# Designing a minibinder for a DUF1990 protein

The target is a DUF1990 domain-containing protein from Corynebacterium argentoratense.

Target sequence: MAPLPPSLSYPESLRGSALSLLKKALGIEAKSVSSSTSRTQLPSGFLTLKHSKMLGYGPQRWEEAVRNIFSWRMHNSLPLLRADATELSEDSSGRIVDLHIGPVHAECIILDVERIEHRWACFSYGTTNKHPEQGEECFAVSMDKRGAVRGYVYAVSKPKRLIGYLGVPAQHLAAKLYLQGM

Starting binder sequence: SEEERRTKEFVRLEGKTMELIDSGVLDNEELSDLVSALAMVTVAMIFGLPIDPKAYSYIEDRVSEID

Backbone model:
Amino acid sequence: MAPLPPSLSYPESLRGSALSLLKKALGIEAKSVSSSTSRTQLPSGFLTLKHSKMLGYGPQRWEEAVRNIFSWRMHNSLPLLRADATELSEDSSGRIVDLHIGPVHAECIILDVERIEHRWACFSYGTTNKHPEQGEECFAVSMDKRGAVRGYVYAVSKPKRLIGYLGVPAQHLAAKLYLQGM
Amino acid sequence: SEEERRTKEFVRLEGKTMELIDSGVLDNEELSDLVSALAMVTVAMIFGLPIDPKAYSYIEDRVSEID
């Protein structure tokens, strides 16, 4: 009998929530899944993380940032963080990613991957039961009509254990470091 | 309790560390070292692992320079 595939560890109503949160903030129409687009109320203990940074100008800067996020170079640039994953493409949804935060394993599943050349690129992942958090994280890069390139790190999550709330300042720091690695 | 006291002190230390990082006075090497130390201690606190006293002391020493 084959083992069951890994599954997302957080409420179904939150599936797609990190990317949806970002798209709502940017005024972009989000792709809908029936349970995710009309539900904005968070279950108890869930927090949002919203960080952005101006990265520079022009299509080459956008391409550089996209390479950094899709190759996992951004993730692997953070202290203690190692992503054991292959380069992302638009057909990577459902792929398991094994993250390491020092000695701690944190398993995720790729959710959305989107790319519109010189306009938009993003991906998101959600946690499995082999992750110390419950929730989703989204990484994105935009370029507007003036050529301004901006990076984004948005998340909807909560730690599984109360002591995990000690990690909230580090999550904000990690988001800033992610943006620096774009 | 002793655990509660240590946790409260670490929360204060985290806040001061974020202030130091946000001030922009650290060069890239200093930033990398401080971030690594903070991440190591935070993980140890959350997962009940031994806290590296050198990492903890490094954080304390760096944030004391801004008080």
């Amino acid at each position: 009998m084959a083992p069951l595939p890994p599954s997302l560890s957080y409420p179904e109503s939150l599936r797609g929530s990190a990317l949806s949160l970002l798209k709502k903030a940017l005024g972009i129409e989000a792709k809908s899944v029936s349970s995710s687009t009309s539900r904005t109320q968070l279950p108890s203990g869930f927090l949002t993380l919203k960080h952005s940074k101006m990265l520079g100008y022009g299509p080459q800067r956008w391409e550089e940032a996209v390479r950094n996020i899709f190759s996992w170079r951004m993730h692997n640039s953070l202290p203690l963080l190692r992503a054991d994953a292959t380069e992302l493409s638009e057909d990577s949804s459902g792929r398991i990613v094994d993250l390491h935060i020092g000695p701690v394993h944190a398993e995720c599943i790729i959710l959305d991957v989107e790319r519109i050349e010189h306009r938009w690129a993003c991906f998101s992942y959600g946690t499995t039961n082999k992750h110390p958090e419950q929730g989703e994280e989204c990484f994105a890069v935009s370029m507007d009509k003036r050529g301004a390139v901006r990076g984004y790190v948005y998340a909807v999550s909560k730690p599984k254990r109360l002591i995990g709330y000690l990690g909230v300042p580090a999550q904000h720091l990690a988001a800033k470091l992610y943006l620096q690695g774009m | 309790s002793e655990e509660e006291r240590r946790t409260k002190e670490f929360v204060r230390l985290e806040g001061k560390t974020m202030e130091l990082i946000d001030s922009g006075v650290l060069d890239n090497e200093e930033l990398s070292d401080l971030v690594s130390a903070l991440a190591m201690v935070t993980v140890a606190m959350i997962f009940g692992l031994p806290i590296d006293p050198k990492a903890y002391s490094y954080i304390e020493d760096r944030v004391s320079e801004i008080d």

All structures and binding effects here are predicted by computer rather than measured.

## 1. Is the Phe10 to Leu variant predicted to outperform the starting design?

No, it is predicted to underperform. Position 10 lies in the binder's first helix, but neither version is placed reliably on the target, so no contact explains the drop. The starting design stays.

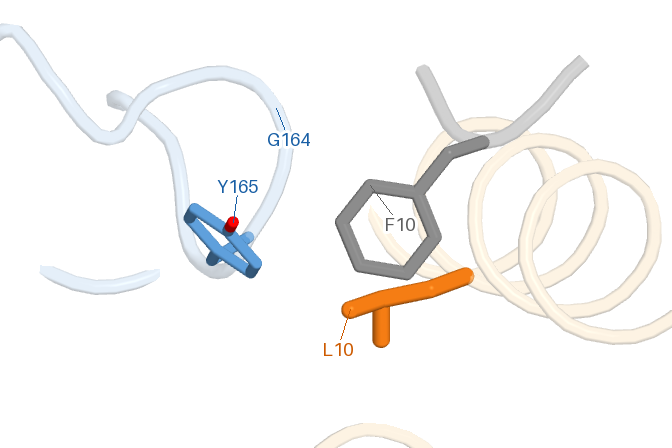
Phe10 to Leu, with the old side chain in gray, the new one in orange and target Gly164 and Tyr165 in blue. Only one of the repeated predictions is pictured each time, with dashes for its possible hydrogen bonds; the text follows the consensus of the predictions, so the two can differ.

## 2. Do Ser32 to Arg and Leu38 to Val favour predicted binding or disfavour it?

They favour it strongly, and this becomes the best design so far. The binder now takes a definite position on the target. In its second helix, Arg32 hydrogen-bonds to the backbone of target Ser77, and Val38 rests against target Leu173. Arginine reaches farther than serine, and valine may fit where leucine is too bulky, but the credit cannot be divided.

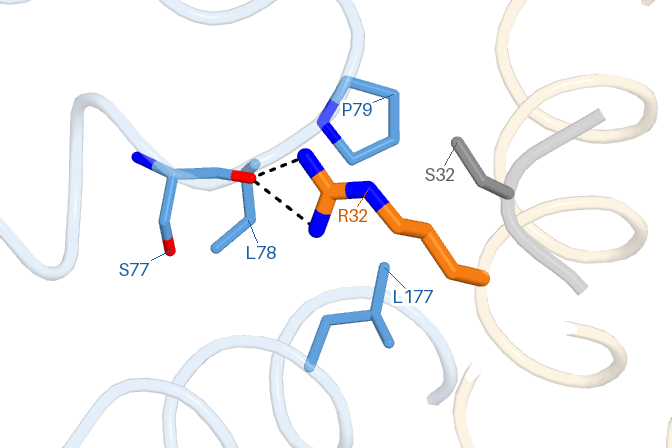
Ser32 to Arg, with target Ser77, Leu78, Pro79 and Leu177.

## 3. Is the variant with Leu31 to Phe and Arg32 to Leu predicted to be the better binder?

No, it is predicted to be far worse and is dropped. Binder Phe31 keeps leucine's contact with target Leu177 and adds Gln180. Binder Leu32 also meets target Leu177, but the hydrogen bond to Ser77 is gone. Elsewhere the binder gains packing at target Leu80 and loses some at Lys176 and Gln180. The missing bond, the bulky ring or both may be responsible.

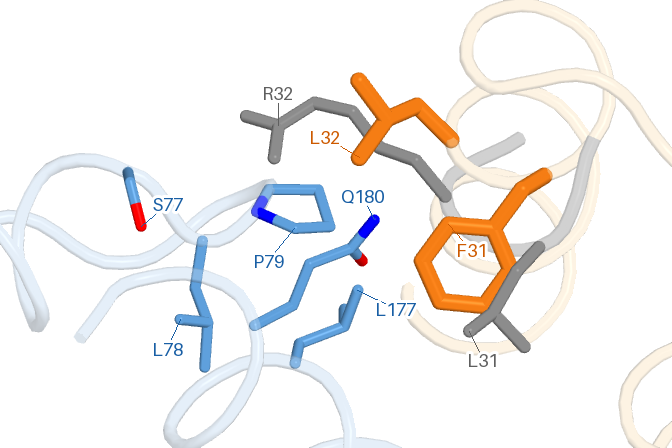
Arg32 to Leu and Leu31 to Phe, with target Ser77, Leu177 and Gln180.

## 4. Is the variant with Leu31 to Ser and Thr42 to Lys expected to outperform the best design so far?

No, it is expected to underperform badly, and neither swap is kept. Binder Leu31 and Thr42 lie against target Leu177 and Ala170 respectively, whereas the variant has no dependable placement. Polar serine and long, charged lysine may suit those nonpolar partners poorly.

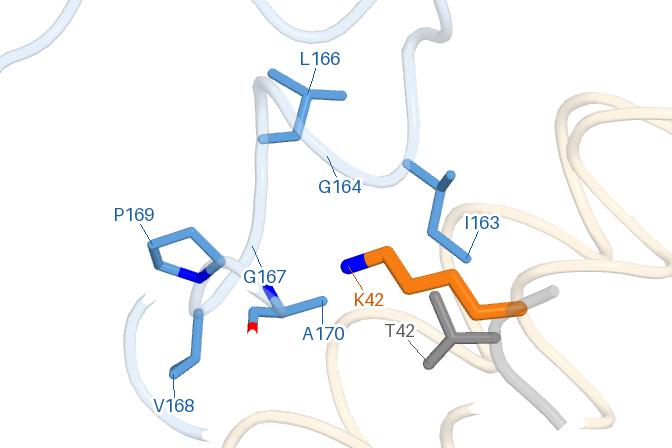
Thr42 to Lys, with the target stretch from Ile163 to Ala170.

## 5. Does Thr17 to Leu favour modelled binding or disfavour it?

Neither, it seems, so Thr17 stays in the binder's first helix. Threonine grazes target Leu173, while the larger leucine finds no lasting contact. The salt bridge from binder Asp22 to target Lys176 also disappears, without evident cost.

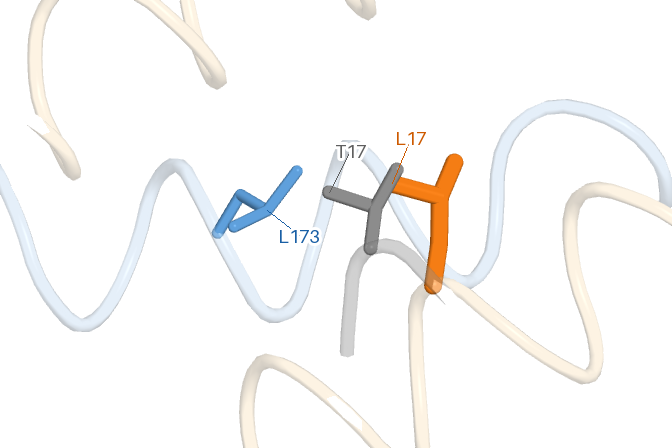
Thr17 to Leu, with target Leu173.

## 6. Is the variant with Asn28 to Asp and Glu60 to Gln predicted to bind better?

No, it is predicted to be comparable and is set aside. Binder Asp28, shaped much like asparagine, preserves both the hydrogen bond and the packing with target Gln180. Position 60, in the binder's third helix, has no persistent target contact either way.

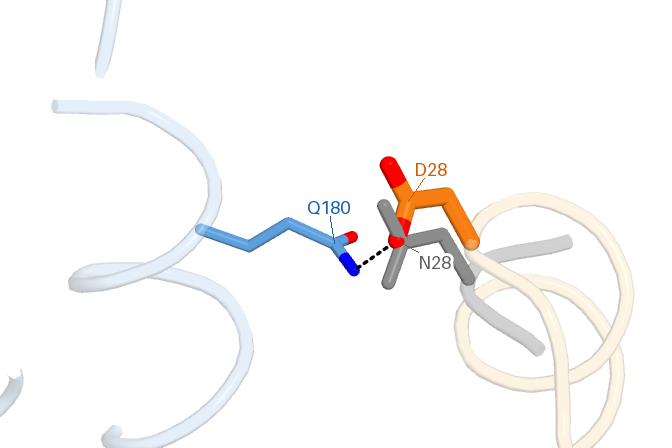
Asn28 to Asp, with target Gln180.

## 7. Is the variant with Met18 to Leu and Leu31 to Ile predicted to outperform the best design so far?

No, they are predicted to perform alike, so nothing changes. Binder Leu18 keeps methionine's contact with target Leu173 and adds Pro169, while binder Ile31 sits more loosely than leucine against target Leu177. Binder Ile21 and Asn28 also lose packing, so gains and losses may cancel.

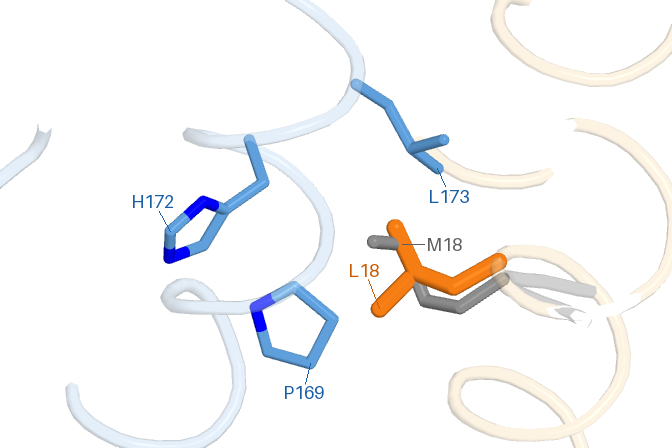
Met18 to Leu, with target Pro169, His172 and Leu173.

## 8. Do Asn28 to Asp and Leu31 to Asp favour computed binding or disfavour it?

They disfavour it strongly and are discarded. The original residues meet target Gln180 and Leu177, but the variant cannot be placed with confidence. Since binder Asp28 is tolerated in variant 6, the likelier cause is Asp31, which would put a charge against hydrophobic target Leu177.

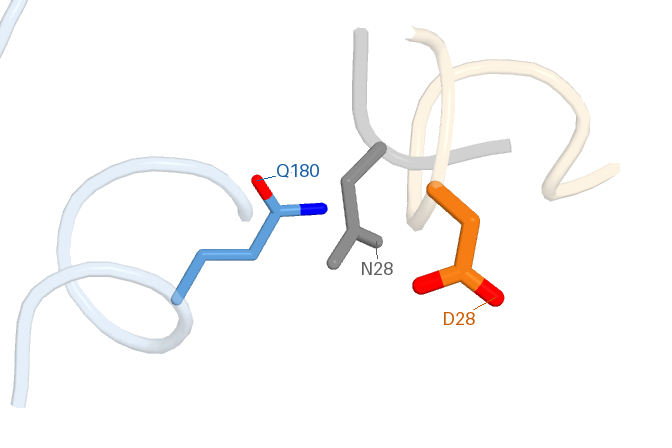
Asn28 to Asp, with target Gln180 and the variant overlaid on the earlier design's pose.

## 9. Is the variant with Glu14 to Tyr and Arg32 to Asp predicted to be the better binder?

No, it is predicted to be much worse and is dropped. Binder Glu14 rests on target Pro169 and binder Arg32 bonds to target Ser77, but no reliable arrangement survives the swaps. Aspartate is short and cannot donate arginine's hydrogen bond, which may explain the loss, though the tyrosine ring could also crowd the interface.

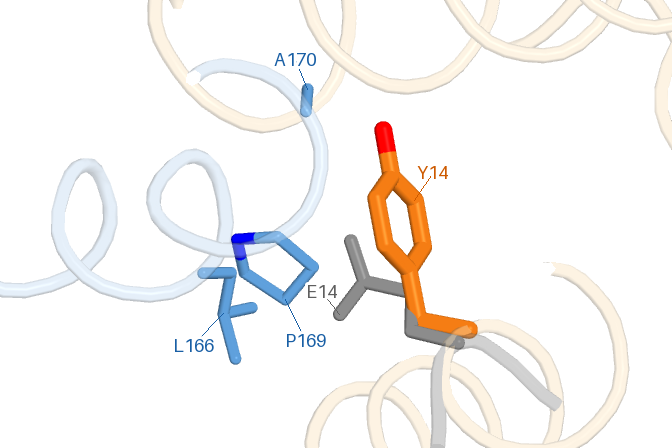
Glu14 to Tyr, with target Leu166, Pro169 and Ala170.

## 10. Is the Met45 to Val variant expected to outperform the best design so far?

No, it is expected to underperform, so Met45 stays in the binder's second helix. Methionine packs against target Leu166, whereas valine only brushes Leu166 and Ile163, probably because it is too short. Binder Asn28 also loses its packing with target Gln180.

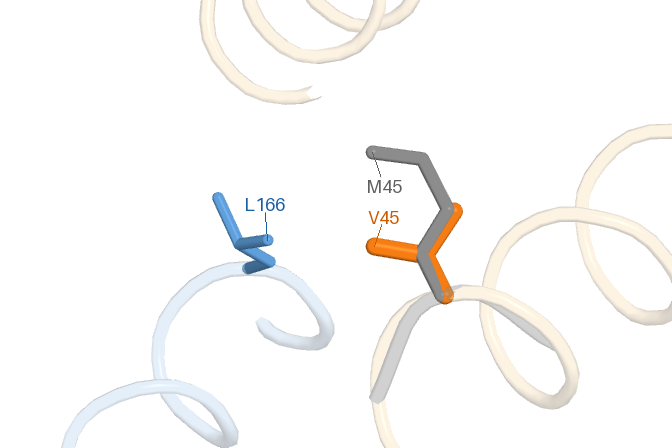
Met45 to Val, with target Leu166.

## 11. Does Ser36 to Gly favour predicted binding or disfavour it?

It favours it, and the swap is carried forward. Binder Ser36 presses against Pro79 in a target loop, while glycine only skims Pro79 and Leu80. Removing the side chain may ease crowding there, but glycine usually destabilises helices, and the contacts alone do not explain the gain.

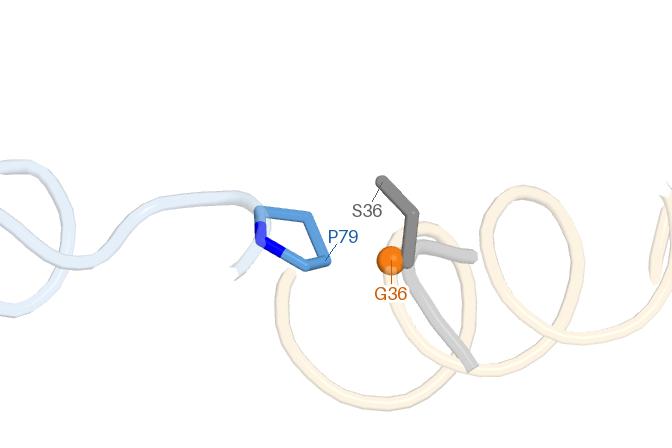
Ser36 to Gly, with target Pro79.

## 12. Is the variant with Glu14 to Gln and Leu31 to Ala predicted to bind better?

Yes, it is predicted to be better and becomes the best design so far. Binder Gln14 still rests on target Pro169 and adds a hydrogen bond to the backbone of Leu166, plausibly because an amide can donate where glutamate cannot. Binder Thr17 and Met18 gain packing with target Leu173 and Lys176 respectively.

Meanwhile, binder Ala31 retains only light contact with target Leu177, and binder Asn28 loses its hydrogen bond to target Gln180. A better-seated first helix may outweigh these losses, but neither swap is tested alone.

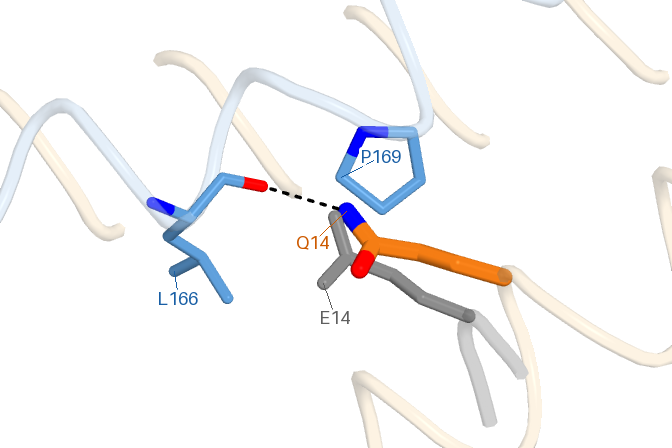
Glu14 to Gln, with target Leu166 and Pro169.

## 13. Is the variant with Phe10 to Leu and Met40 to Lys predicted to outperform the best design so far?

No, they are predicted to perform alike, and neither swap is kept. Glancing contacts become firmer, between binder Leu10 and target Leu166 and between binder Lys40 and target Leu80. Binder Arg32 gains target Pro79, but binder Ile21 loses target Leu173, perhaps offsetting the extra packing.

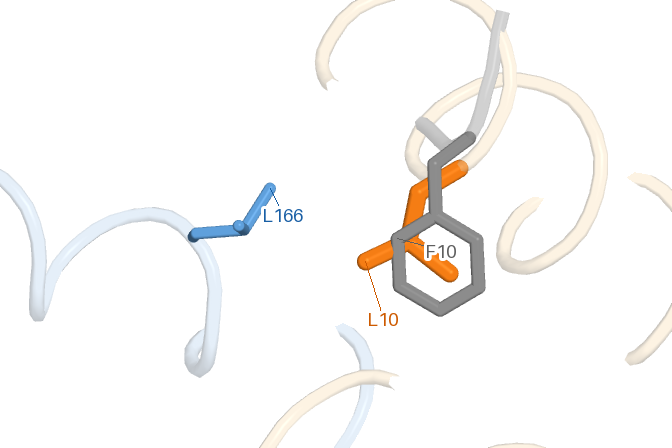
Phe10 to Leu, with target Leu166.

## 14. Do Val43 to Ile and Glu65 to Asp favour modelled binding or disfavour it?

Neither, apparently, so both are left out. Binder Val43 just reaches target Ile101 and Val104, while the longer isoleucine settles against Ile101 and Pro103 without clear benefit. Position 65, in the binder's third helix, makes no sustained target contact in either form.

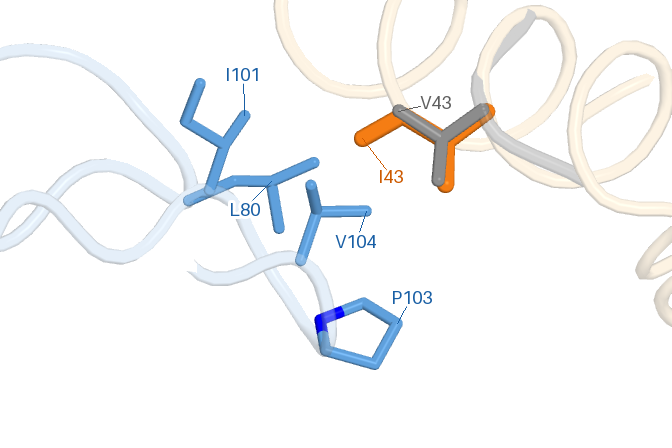
Val43 to Ile, with target Leu80, Ile101, Pro103 and Val104.

## 15. Is the variant with Val38 to Tyr and Met40 to Phe predicted to be the better binder?

No, it is predicted to be far worse and is discarded. Binder Tyr38 keeps valine's contact with target Leu173 and adds Ala170, while binder Phe40, like methionine, hardly meets target Leu80. Binder Thr17 loses packing with target Leu173, and binder Met18 with target His172 and Lys176. Tyrosine may wedge the first helix away, although phenylalanine could contribute.

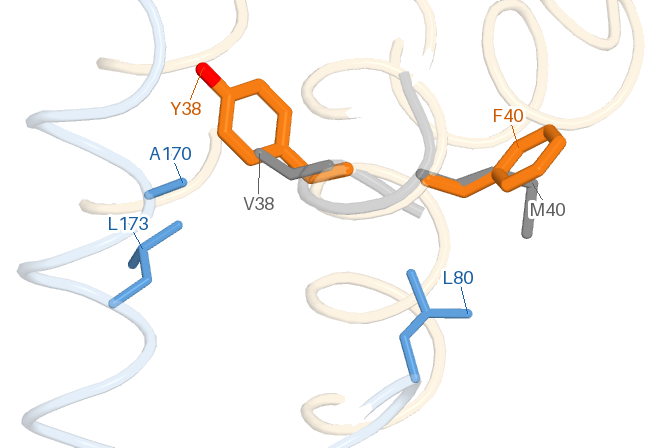
Val38 to Tyr and Met40 to Phe, with target Leu80, Ala170 and Leu173.

## 16. Is the variant with Met18 to Leu and Val43 to Ile expected to outperform the best design so far?

No, they are expected to perform alike, so nothing is adopted. Binder Leu18 keeps target His172, Leu173 and Lys176 and adds Pro169, and binder Ile43 again engages target Ile101 and Pro103. Binder Ile21 gains target Lys176, while binder Phe47 loses target Pro132. These similar hydrophobic side chains seem largely interchangeable.

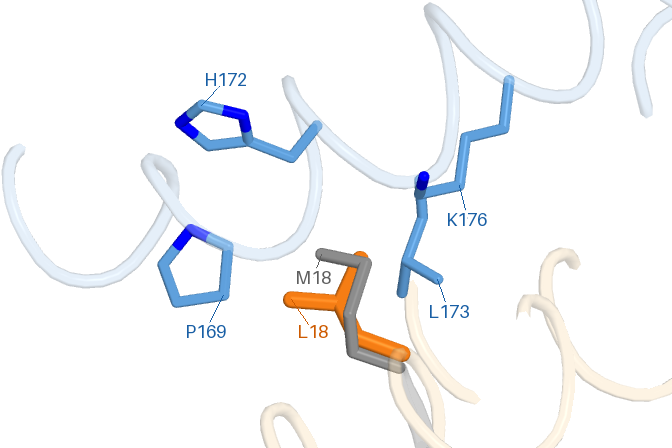
Met18 to Leu, with target Pro169, His172, Leu173 and Lys176.

## 17. Do Met18 to Ile and Asn28 to Gly favour computed binding or disfavour it?

Neither, it seems, and they are not kept. Binder Ile18 trades target Lys176 for Pro169, and binder Gly28 gives up a faint contact with target Gln180. Binder Ile21 picks up target Lys176 and binder Asp22 hydrogen-bonds to target His172, so neighbours may compensate.

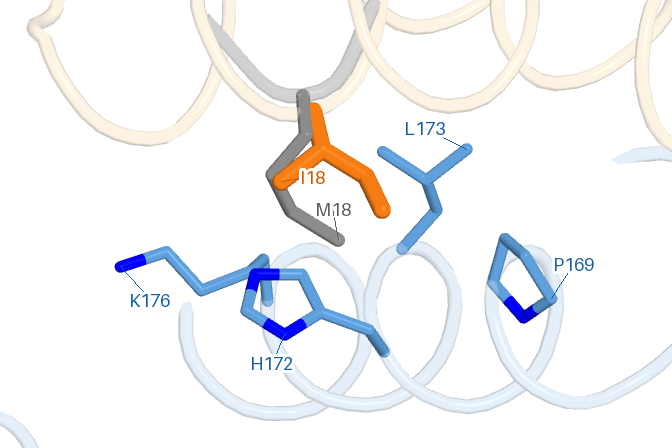
Met18 to Ile, with target Pro169, His172, Leu173 and Lys176.

## Which design is best overall?

Variant 12 is, and it is predicted to bind far better than the start. It carries Glu14 to Gln, Leu31 to Ala, Ser32 to Arg, Ser36 to Gly and Leu38 to Val.

Final binder sequence: SEEERRTKEFVRLQGKTMELIDSGVLDNEEARDLVGAVAMVTVAMIFGLPIDPKAYSYIEDRVSEID

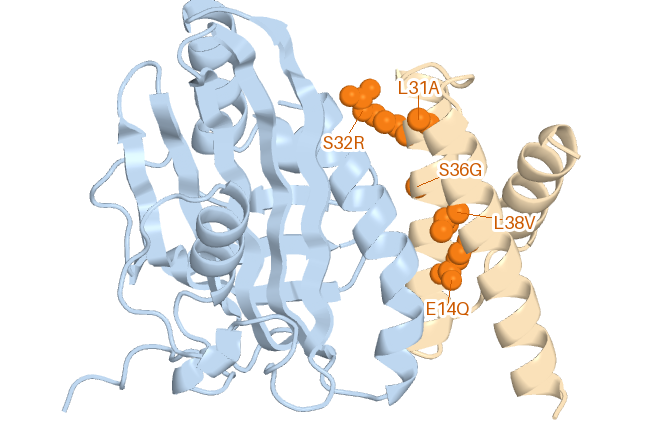
The final complex, with the target in pale blue, the binder in pale orange and the changed side chains as orange spheres.

## What does this target want from a binder?

The predictions favour hydrophobic packing along the target's helical surface. Binder Thr17, Met18, Ile21, Val35 and Val38 surround target Leu173, binder Met45 and Ile46 cover target Leu166, and binder Phe47 meets target Val104 and Pro132. Binder Gln14, Arg32 and Ile46 add backbone-directed or backbone-mediated hydrogen bonds with target Leu166, Ser77 and Arg161 respectively. Binder Asp22 forms a seemingly dispensable salt bridge with target Lys176.

On the binder, single swaps favour glycine over serine at 36 and long methionine over valine at 45. Paired swaps point less directly to glutamine at 14, arginine at 32, compact valine at 38 and a small or medium nonpolar residue at 31, while 18 accepts methionine, leucine or isoleucine.

The predictions argue against a charge at 31 or losing Arg32. Aromatic rings at 14, 31 or 38, serine at 31 and lysine at 42 also warrant caution, though each appears only alongside another swap. Extra packing at 10, 40 or 43 brings no clear predicted gain.